Biochemist: The target is a muconolactone isomerase domain-containing protein from Alphaproteobacteria, with this sequence: MQFFALLVRNTEKFTDADFAPLLPGEAEQRRTLYAEGAVRQVWNRGDIPGSGMMFEAGSDADVRSHLATLPLVKAGMMDIAAVVPLQPYPGFGPKR

The starting binder is an antibody Fv: VH: QVQLQESGPGLVKPSETLSLTCTVSGFSVNLPFWHWVRQAPGKGLEWLGVILAKGRTTYNTPFTSRLTISVDTSKNQFSLKLSSVTAADTAVYYCARIFDLYNTHWGQGTLVTVSS VL: EIVLTQSPDFQSVTPKEKVTITCRASQRVHRQLHWYQQKPDQSPKLLIKHASTLESGIPSRFSGSGSGTDFTLTINSLEAEDAATYYCQQDSGIKLTFGQGTKLEIK

The predicted pose of the binder on its target:
Amino acid sequence: MQFFALLVRNTEKFTDADFAPLLPGEAEQRRTLYAEGAVRQVWNRGDIPGSGMMFEAGSDADVRSHLATLPLVKAGMMDIAAVVPLQPYPGFGPKR
Amino acid sequence: QVQLQESGPGLVKPSETLSLTCTVSGFSVNLPFWHWVRQAPGKGLEWLGVILAKGRTTYNTPFTSRLTISVDTSKNQFSLKLSSVTAADTAVYYCARIFDLYNTHWGQGTLVTVSS
Amino acid sequence: EIVLTQSPDFQSVTPKEKVTITCRASQRVHRQLHWYQQKPDQSPKLLIKHASTLESGIPSRFSGSGSGTDFTLTINSLEAEDAATYYCQQDSGIKLTFGQGTKLEIK
Repeated sequence: MQFFALLVRNTEKFTDADFAPLLPGEAEQRRTLYAEGAVRQVWNRGDIPGSGMMFEAGSDADVRSHLATLPLVKAGMMDIAAVVPLQPYPGFGPKR
Repeated sequence: QVQLQESGPGLVKPSETLSLTCTVSGFSVNLPFWHWVRQAPGKGLEWLGVILAKGRTTYNTPFTSRLTISVDTSKNQFSLKLSSVTAADTAVYYCARIFDLYNTHWGQGTLVTVSS
Repeated sequence: EIVLTQSPDFQSVTPKEKVTITCRASQRVHRQLHWYQQKPDQSPKLLIKHASTLESGIPSRFSGSGSGTDFTLTINSLEAEDAATYYCQQDSGIKLTFGQGTKLEIK
């Protein structure tokens, strides 16, 4: 089952200087999630500082437990704005 | 090189406050993920708590009423205070930086005995 | 609270044999399971991070596997210096837990 997660950096409480030393570790943990097949795609947001992430998971709770492993989420420097379950779009199915 | 060194009294009387300091070199203590872990004689490792950026803390549930972890940025140190100690708090206390990706660093540990 | 249960608690082992230690988590911890070695009067030493990644400087006879709730540490030709207590540790969230430990002794 696929889920789209929307994340927001807490830029009201933390500066670029606060984020910078954690970014290598954050990237490595995201790589771990990708390598285990939990995350399929990761984007930087174009509207506000944050991320969009496509998950393969069994439930909303499973997605949130994966997100809880991220250093920025653990540190309170990134918030989970949404976790949206997705269904395949049926309009592209085969015609008879 | 990252080094962590615990310091403080090795003997504490019952009902008093156990106070330890971890001196950090090689990293700024302003980084998050500074932990205290203890090990009673002959027993396993027990996580006590962590201090994160901006002084935010999370404690292991049994310790929430007695434990304080704090940071002194001017000395590049973080500290543990455990109030109302009993003999059950006798242990080797470790400070550590446990960041799950690149480097895990442990202090050498310091034995604290709670005895009259 | 996430409880980590190791098996066995104790094992007497012969040099050059394969040793397997298991760790079971009470909840899913994904790949956030790490293994430590601790010798008497020493600090814990990280061996394996993220279930299977060998820490720098650790001999290749050590390996780890698993994900989710069931994890294994393997020593593929035990050496005398491997006599120690081994702990699994999880950080799937901000609160950490350790397994109860597995003591290995040389026969």

Where do they meet?

Structural biologist: Every structure and binding effect here is computed, not measured. Numbering runs sequentially along each chain, without an antibody numbering scheme.

The site is mostly helical. VH L31 and P32 rest on target P21 and L22, VH F33 meets target P71 and K74, and CDR-H3 reaches the stretch from target L22 to E28. VL CDR-L1 lies across target Q29, T32, E36, S65, H66 and T69. Salt bridges join VH K54 to target D18, VL R28 to target D62, and VL D91 to target K74. Each step is compared with the reference, meaning the best design so far.

Biochemist: Is VH A53V a gain or a loss for binding, in your view?

Structural biologist: Seemingly neither; the prediction is a wash. In CDR-H2, alanine only grazes target F14, while the larger valine rests against target F14 and M77. Elsewhere, VL H50 loses its hydrogen bond to target Q29, which may offset the extra hydrophobic contact. The reference keeps alanine.

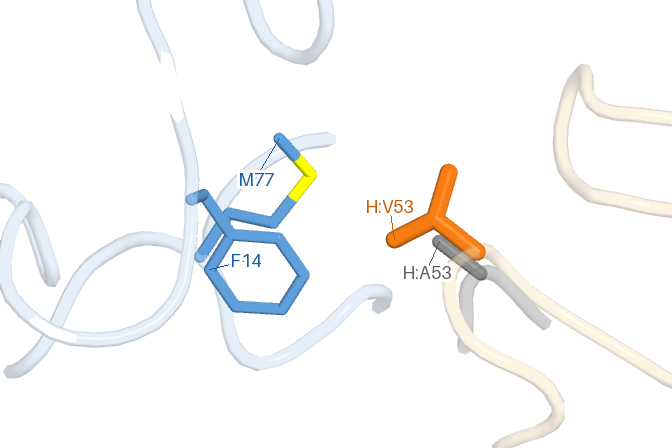
VH A53V beside target F14 and M77, with the old side chain gray, the new one orange and target residues blue. Dashes in these pictures mark polar contacts in a single prediction; the text follows the consensus of the predictions, so the two can differ.

Biochemist: Should VH F33W be considered a gain-of-binding variant?

Structural biologist: No, here it is predicted to lose a great deal of binding. The CDR-H1 phenylalanine sits against target P71 and K74, whereas the tryptophan variant cannot be placed reliably. The larger ring may not fit this arrangement of the interface.

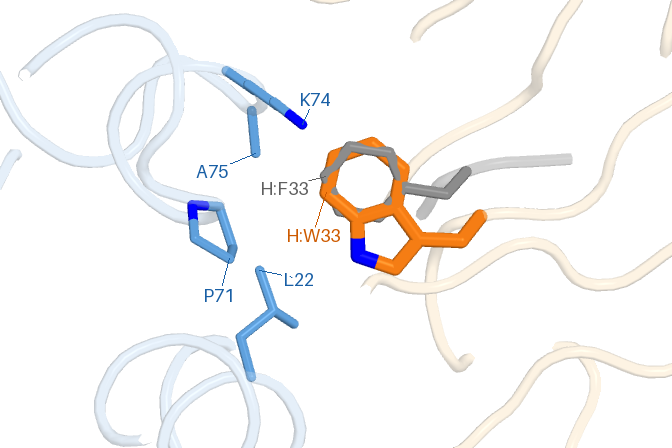
VH F33W with target L22, P71, K74 and A75.

Biochemist: Does VH K54W hurt or help?

Structural biologist: It hurts predicted binding badly. This CDR-H2 lysine lies against target F14 and forms a salt bridge with target D18. With tryptophan, no dependable complex emerges. Lysine plausibly suits the spot because it offers both a hydrocarbon stem for the ring and a positive tip for the acid.

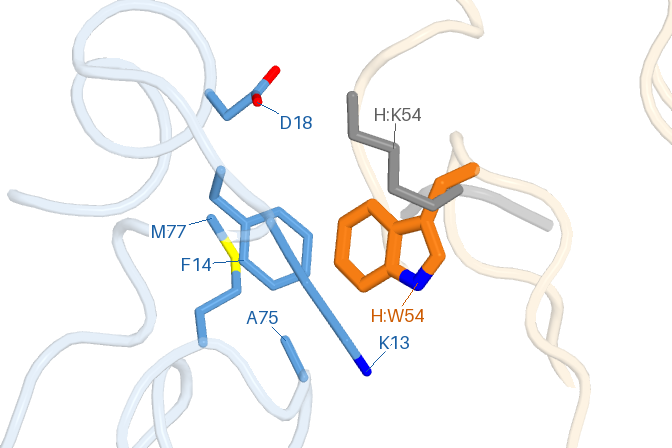
VH K54W with target K13, F14, D18, A75 and M77.

Biochemist: VH L101V/VL Q32H: good idea or bad idea for binding?

Structural biologist: Bad idea; modelled binding drops sharply. In the reference, VH L101 touches target E28, while VL Q32 hydrogen-bonds to target Q29 and leans on target T69. The variant has no trustworthy pose, and I cannot assign the loss to either mutation alone.

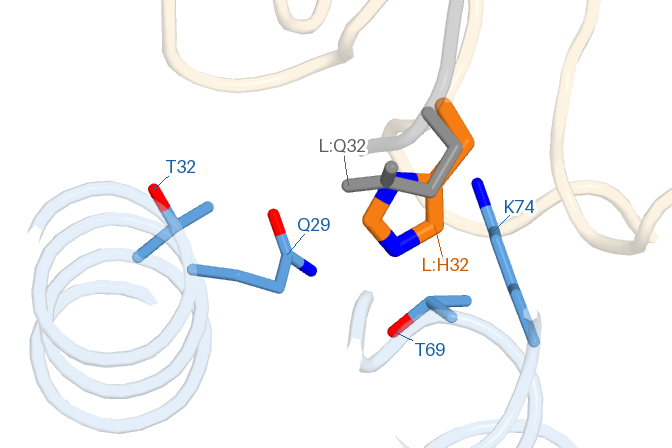
VL Q32H with target Q29, T32, T69 and K74.

Biochemist: Rank VH F99D/Y102F against the reference: which binds more strongly?

Structural biologist: The variant is predicted to be stronger, and it becomes the reference. Beforehand, VH F99 contacts target L22 and P71, and VH Y102 contacts target P24, G25 and E28. Neither replacement in CDR-H3 holds a steady contact with the target.

The interface shifts around them. VH F33 trades target P71 and K74 for L22, VH L52 reaches target A75, and VL I94 reaches target K74, while VL Q32 loses its hydrogen bond to target Q29. The benefit may come from this reseating, but neither mutation can take the credit alone.

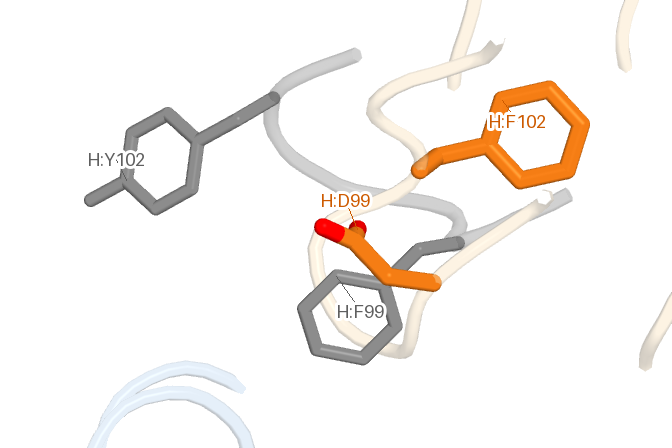
VH F99D/Y102F, with the old binder laid onto the new pose and no target residue close enough to draw.

Biochemist: Is VL R28H a gain or a loss?

Structural biologist: Neither, as computed, so arginine stays. Its salt bridge from CDR-L1 to target D62 gives way to a faint histidine contact with target S65. VL H30 gains a hydrogen bond to target H66, and VL R31 loses contact with target T32. That salt bridge appears dispensable, at least with this replacement.

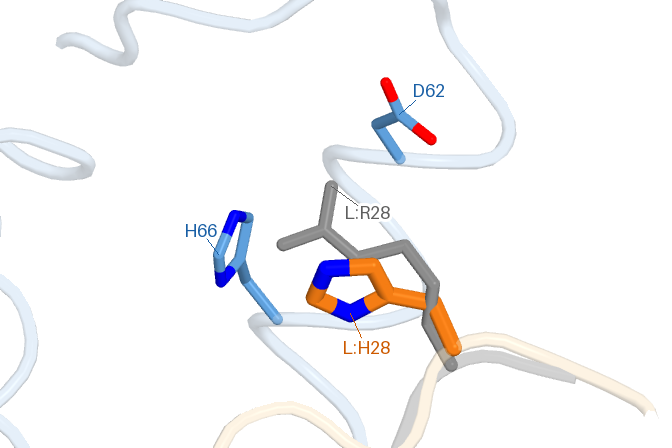
VL R28H with target D62 and H66.

Biochemist: On the present reference, does VH F33W count as a gain-of-binding variant?

Structural biologist: Yes, it gains predicted binding and is carried forward. Phenylalanine now rests only on target L22; tryptophan keeps that contact and spans to target K74. VH R56 also comes near target K13, a potentially repulsive pairing. Since the same mutation fares so poorly in the starting design, I infer that VH F99D/Y102F makes room for the broader ring. A mutation's value depends on its background.

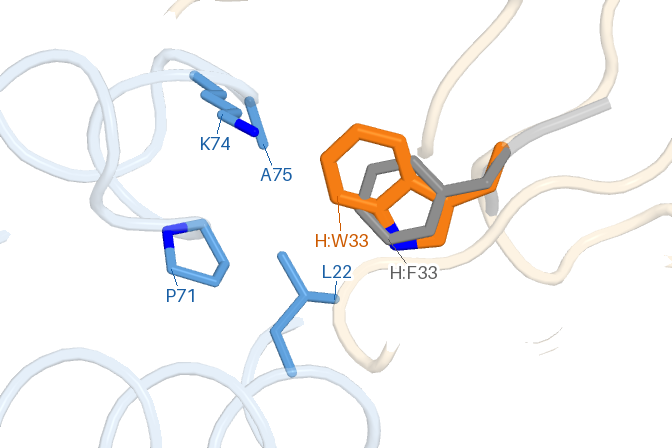
VH F33W alongside target L22, P71, K74 and A75.

Biochemist: Say whether VH W33K hurts or helps.

Structural biologist: It hurts severely in the prediction. Tryptophan covers target L22 and K74, but the lysine variant finds no convincing placement. It probably suffers from losing the flat hydrophobic surface and from bringing a positive charge toward target K74.

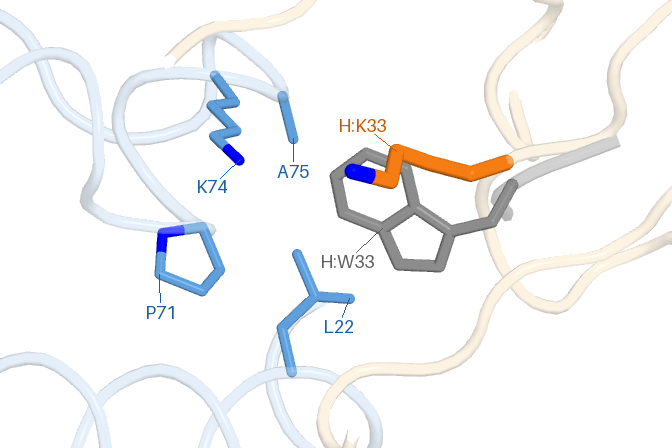
VH W33K laid onto the earlier design's pose, with target L22, P71, K74 and A75.

Biochemist: And VH L101Y, good idea or bad?

Structural biologist: Bad; expected affinity falls a long way. The CDR-H3 leucine lies against target G25 and E28. Tyrosine keeps those contacts, adds target P24, and hydrogen-bonds to the backbone of target P24 and G25. The contacts look richer and do not explain the loss.

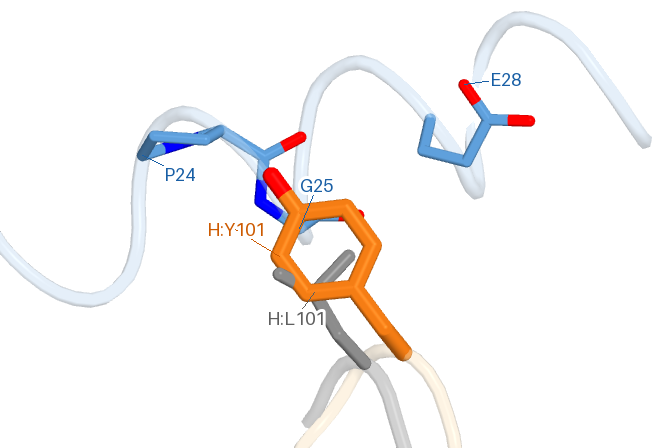
VH L101Y with target P24, G25 and E28.

Biochemist: Which binds more strongly, VL I94V or the reference?

Structural biologist: The variant comes out stronger in the prediction and becomes the reference. Both side chains touch target K74 from CDR-L3. With valine, however, VH W33 also reaches target P71, and VH R56 settles against target G76. Trimming one carbon may let the neighbouring VH loops sit closer.

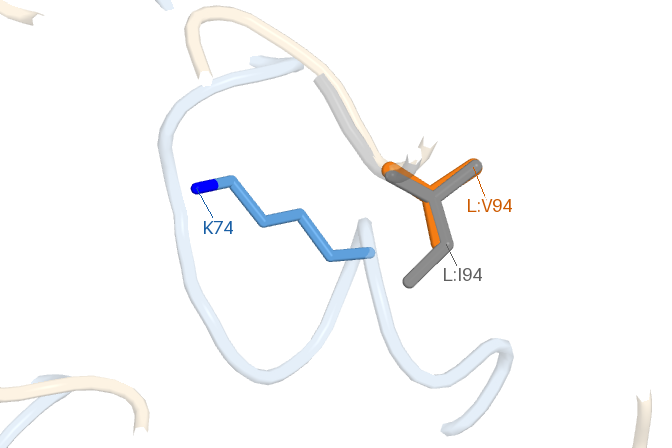
VL I94V beside target K74.

Biochemist: Would you call VH D100L a gain or a loss?

Structural biologist: A large predicted loss. The CDR-H3 aspartate contacts target P71, and the leucine variant yields no reliable complex. Leucine might seem a natural partner for proline, but the aspartate's charge or compact shape may support the loop's conformation.

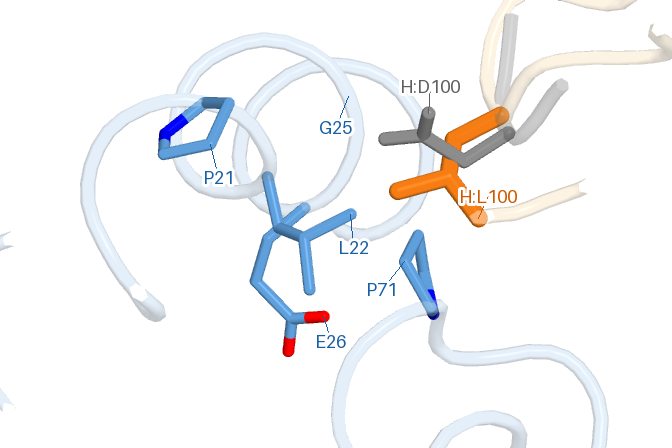
VH D100L with target P21, L22, G25, E26 and P71.

Biochemist: Is VH L31F/VL D91E a gain-of-binding variant?

Structural biologist: No, its computed binding is far weaker. VH F31 rests on target P21 as leucine does, and VL E91 retains aspartate's salt bridge and backbone hydrogen bond to target K74. Yet VH W33 loses target P71 and K74. Either larger side chain could be nudging the interface out of register.

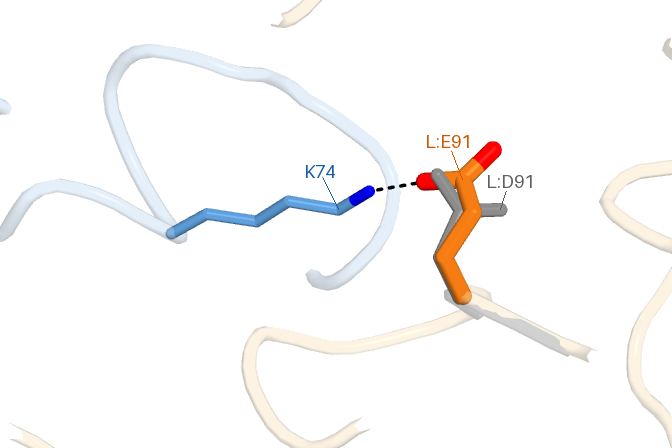
VL D91E beside target K74.

Biochemist: Does VL Q32N/V94A help or hurt?

Structural biologist: It hurts modelled binding. Asparagine keeps glutamine's contact with target T69, but alanine scarcely reaches target K74, where valine makes firm contact. VH W33 also comes away from target P71 and K74. Alanine may be too short, although the pairing prevents a separate verdict.

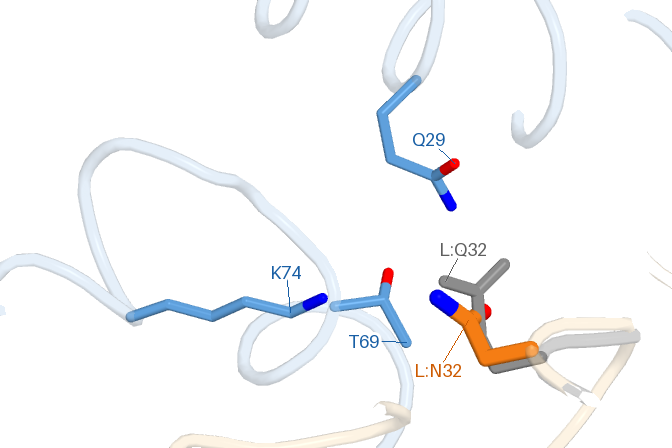
VL Q32N with target Q29, T69 and K74.

Biochemist: VL Q32D alone: good idea or bad?

Structural biologist: Bad idea; predicted binding drops steeply. Glutamine lies against target T69, whereas aspartate only brushes it. VH W33 loses target P71, VH R56 loses target G76, and VL R31 loses target T32, although VL H30 gains a hydrogen bond to target H66. A short, charged side chain probably fills this space poorly and is costly to remove from water.

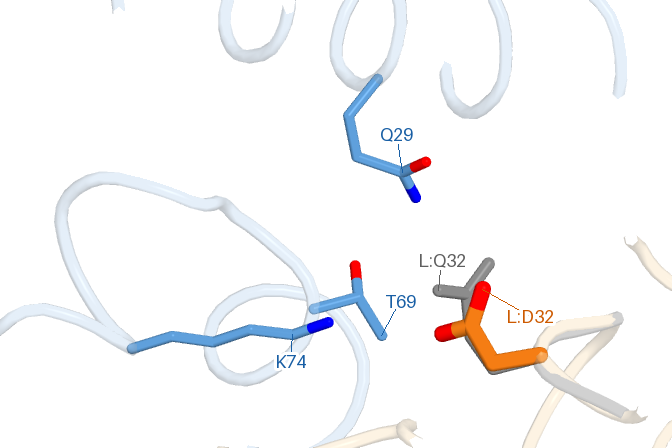
VL Q32D with target Q29, T69 and K74.

Biochemist: How does VL S92L rank against the reference?

Structural biologist: The reference is expected to bind much more strongly. Serine and leucine alike skim target S65, A68, T69 and K74 from CDR-L3. Meanwhile, VH W33 parts from target P71, VH R56 from target G76, and VL V94 from target K74. The added bulk seems to disturb the fit without earning anything locally.

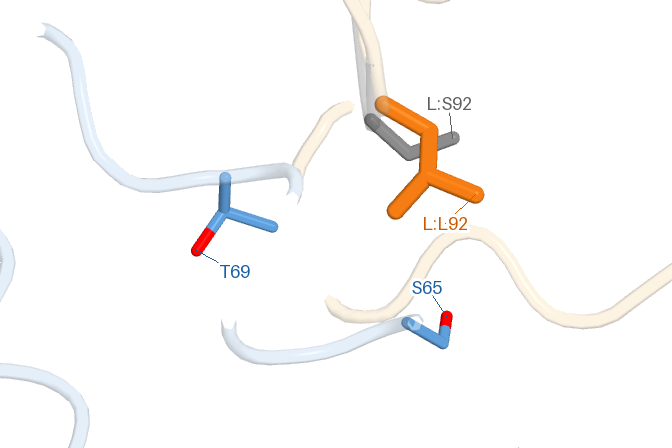
VL S92L with target S65 and T69.

Biochemist: What about VL S92R, gain or loss?

Structural biologist: A heavy loss, by prediction. Unlike the lightly touching serine, arginine presses against target S65, and its backbone hydrogen-bonds to that of target T69. But VH W33 again loses target P71, and VH R56 loses target G76. Similar results from leucine and arginine suggest that size matters more here than charge.

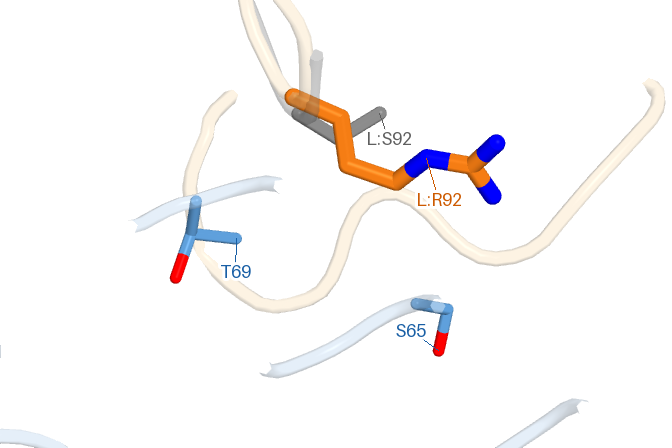
VL S92R with target S65 and T69.

Biochemist: Should VL Q32F/G93N be considered a gain-of-binding variant?

Structural biologist: No, it loses computed binding. Phenylalanine keeps glutamine's contact with target T69 and adds target Q29, while asparagine, like glycine, hardly meets target A68 and K74. VH W33 slips off target P71. Either the ring's bulk or the loss of glycine's flexibility could be responsible.

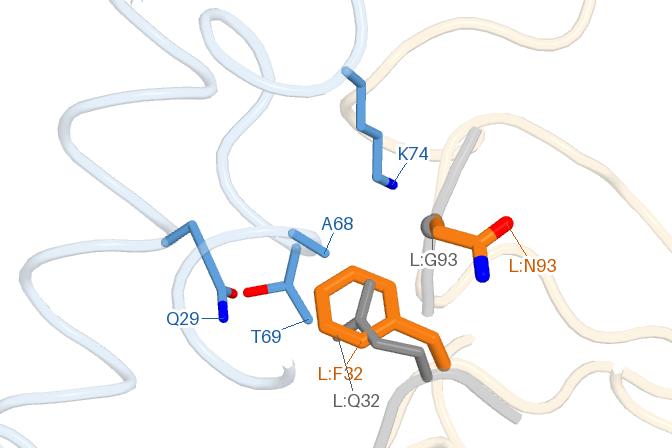
VL Q32F/G93N with target Q29, A68, T69 and K74.

Biochemist: Which design ranks best overall?

Structural biologist: The one carrying VH F33W/F99D/Y102F and VL I94V. It is predicted to bind far better than the start, with a confidently modelled interface. Its sequence is: VH: QVQLQESGPGLVKPSETLSLTCTVSGFSVNLPWWHWVRQAPGKGLEWLGVILAKGRTTYNTPFTSRLTISVDTSKNQFSLKLSSVTAADTAVYYCARIDDLFNTHWGQGTLVTVSS VL: EIVLTQSPDFQSVTPKEKVTITCRASQRVHRQLHWYQQKPDQSPKLLIKHASTLESGIPSRFSGSGSGTDFTLTINSLEAEDAATYYCQQDSGVKLTFGQGTKLEIK

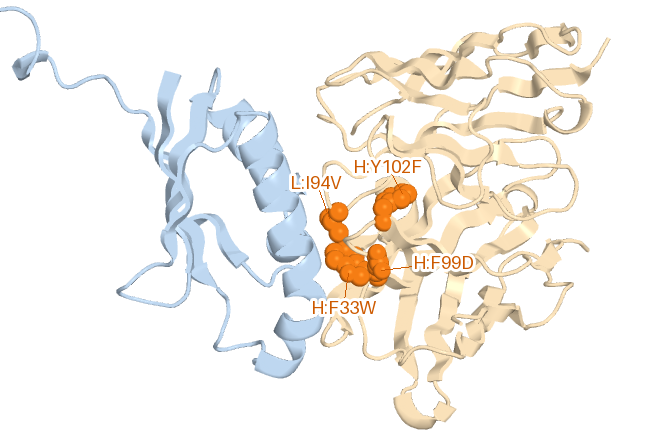
The whole final complex, with the target pale blue, the binder pale orange and side chains that differ from the start as orange spheres.

Biochemist: So what does this target want from a binder?

Structural biologist: The predictions favor a broad aromatic ring at VH 33, spanning target L22, P71 and K74, with tryptophan preferred only once VH D99 and F102 are in place. Around target K74, they favor a compact valine at VL 94 and retain aspartate at VL 91 for the salt bridge. They also favor lysine at VH 54 against target F14 and D18, aspartate at VH 100 by target P71, leucine at VH 101 against target G25 and E28, neutral glutamine at VL 32 by target T69, and a small serine at VL 92. VH 53 tolerates valine, and VL 28 tolerates histidine.

They argue against lysine at VH 33, tryptophan at VH 54, leucine at VH 100, tyrosine at VH 101, aspartate at VL 32 and bulk at VL 92. Extra local contacts are a poor guide by themselves: several lower-ranked variants keep or add contacts at the mutated position while VH W33 loses target P71, so judge each mutation by how the whole interface sits.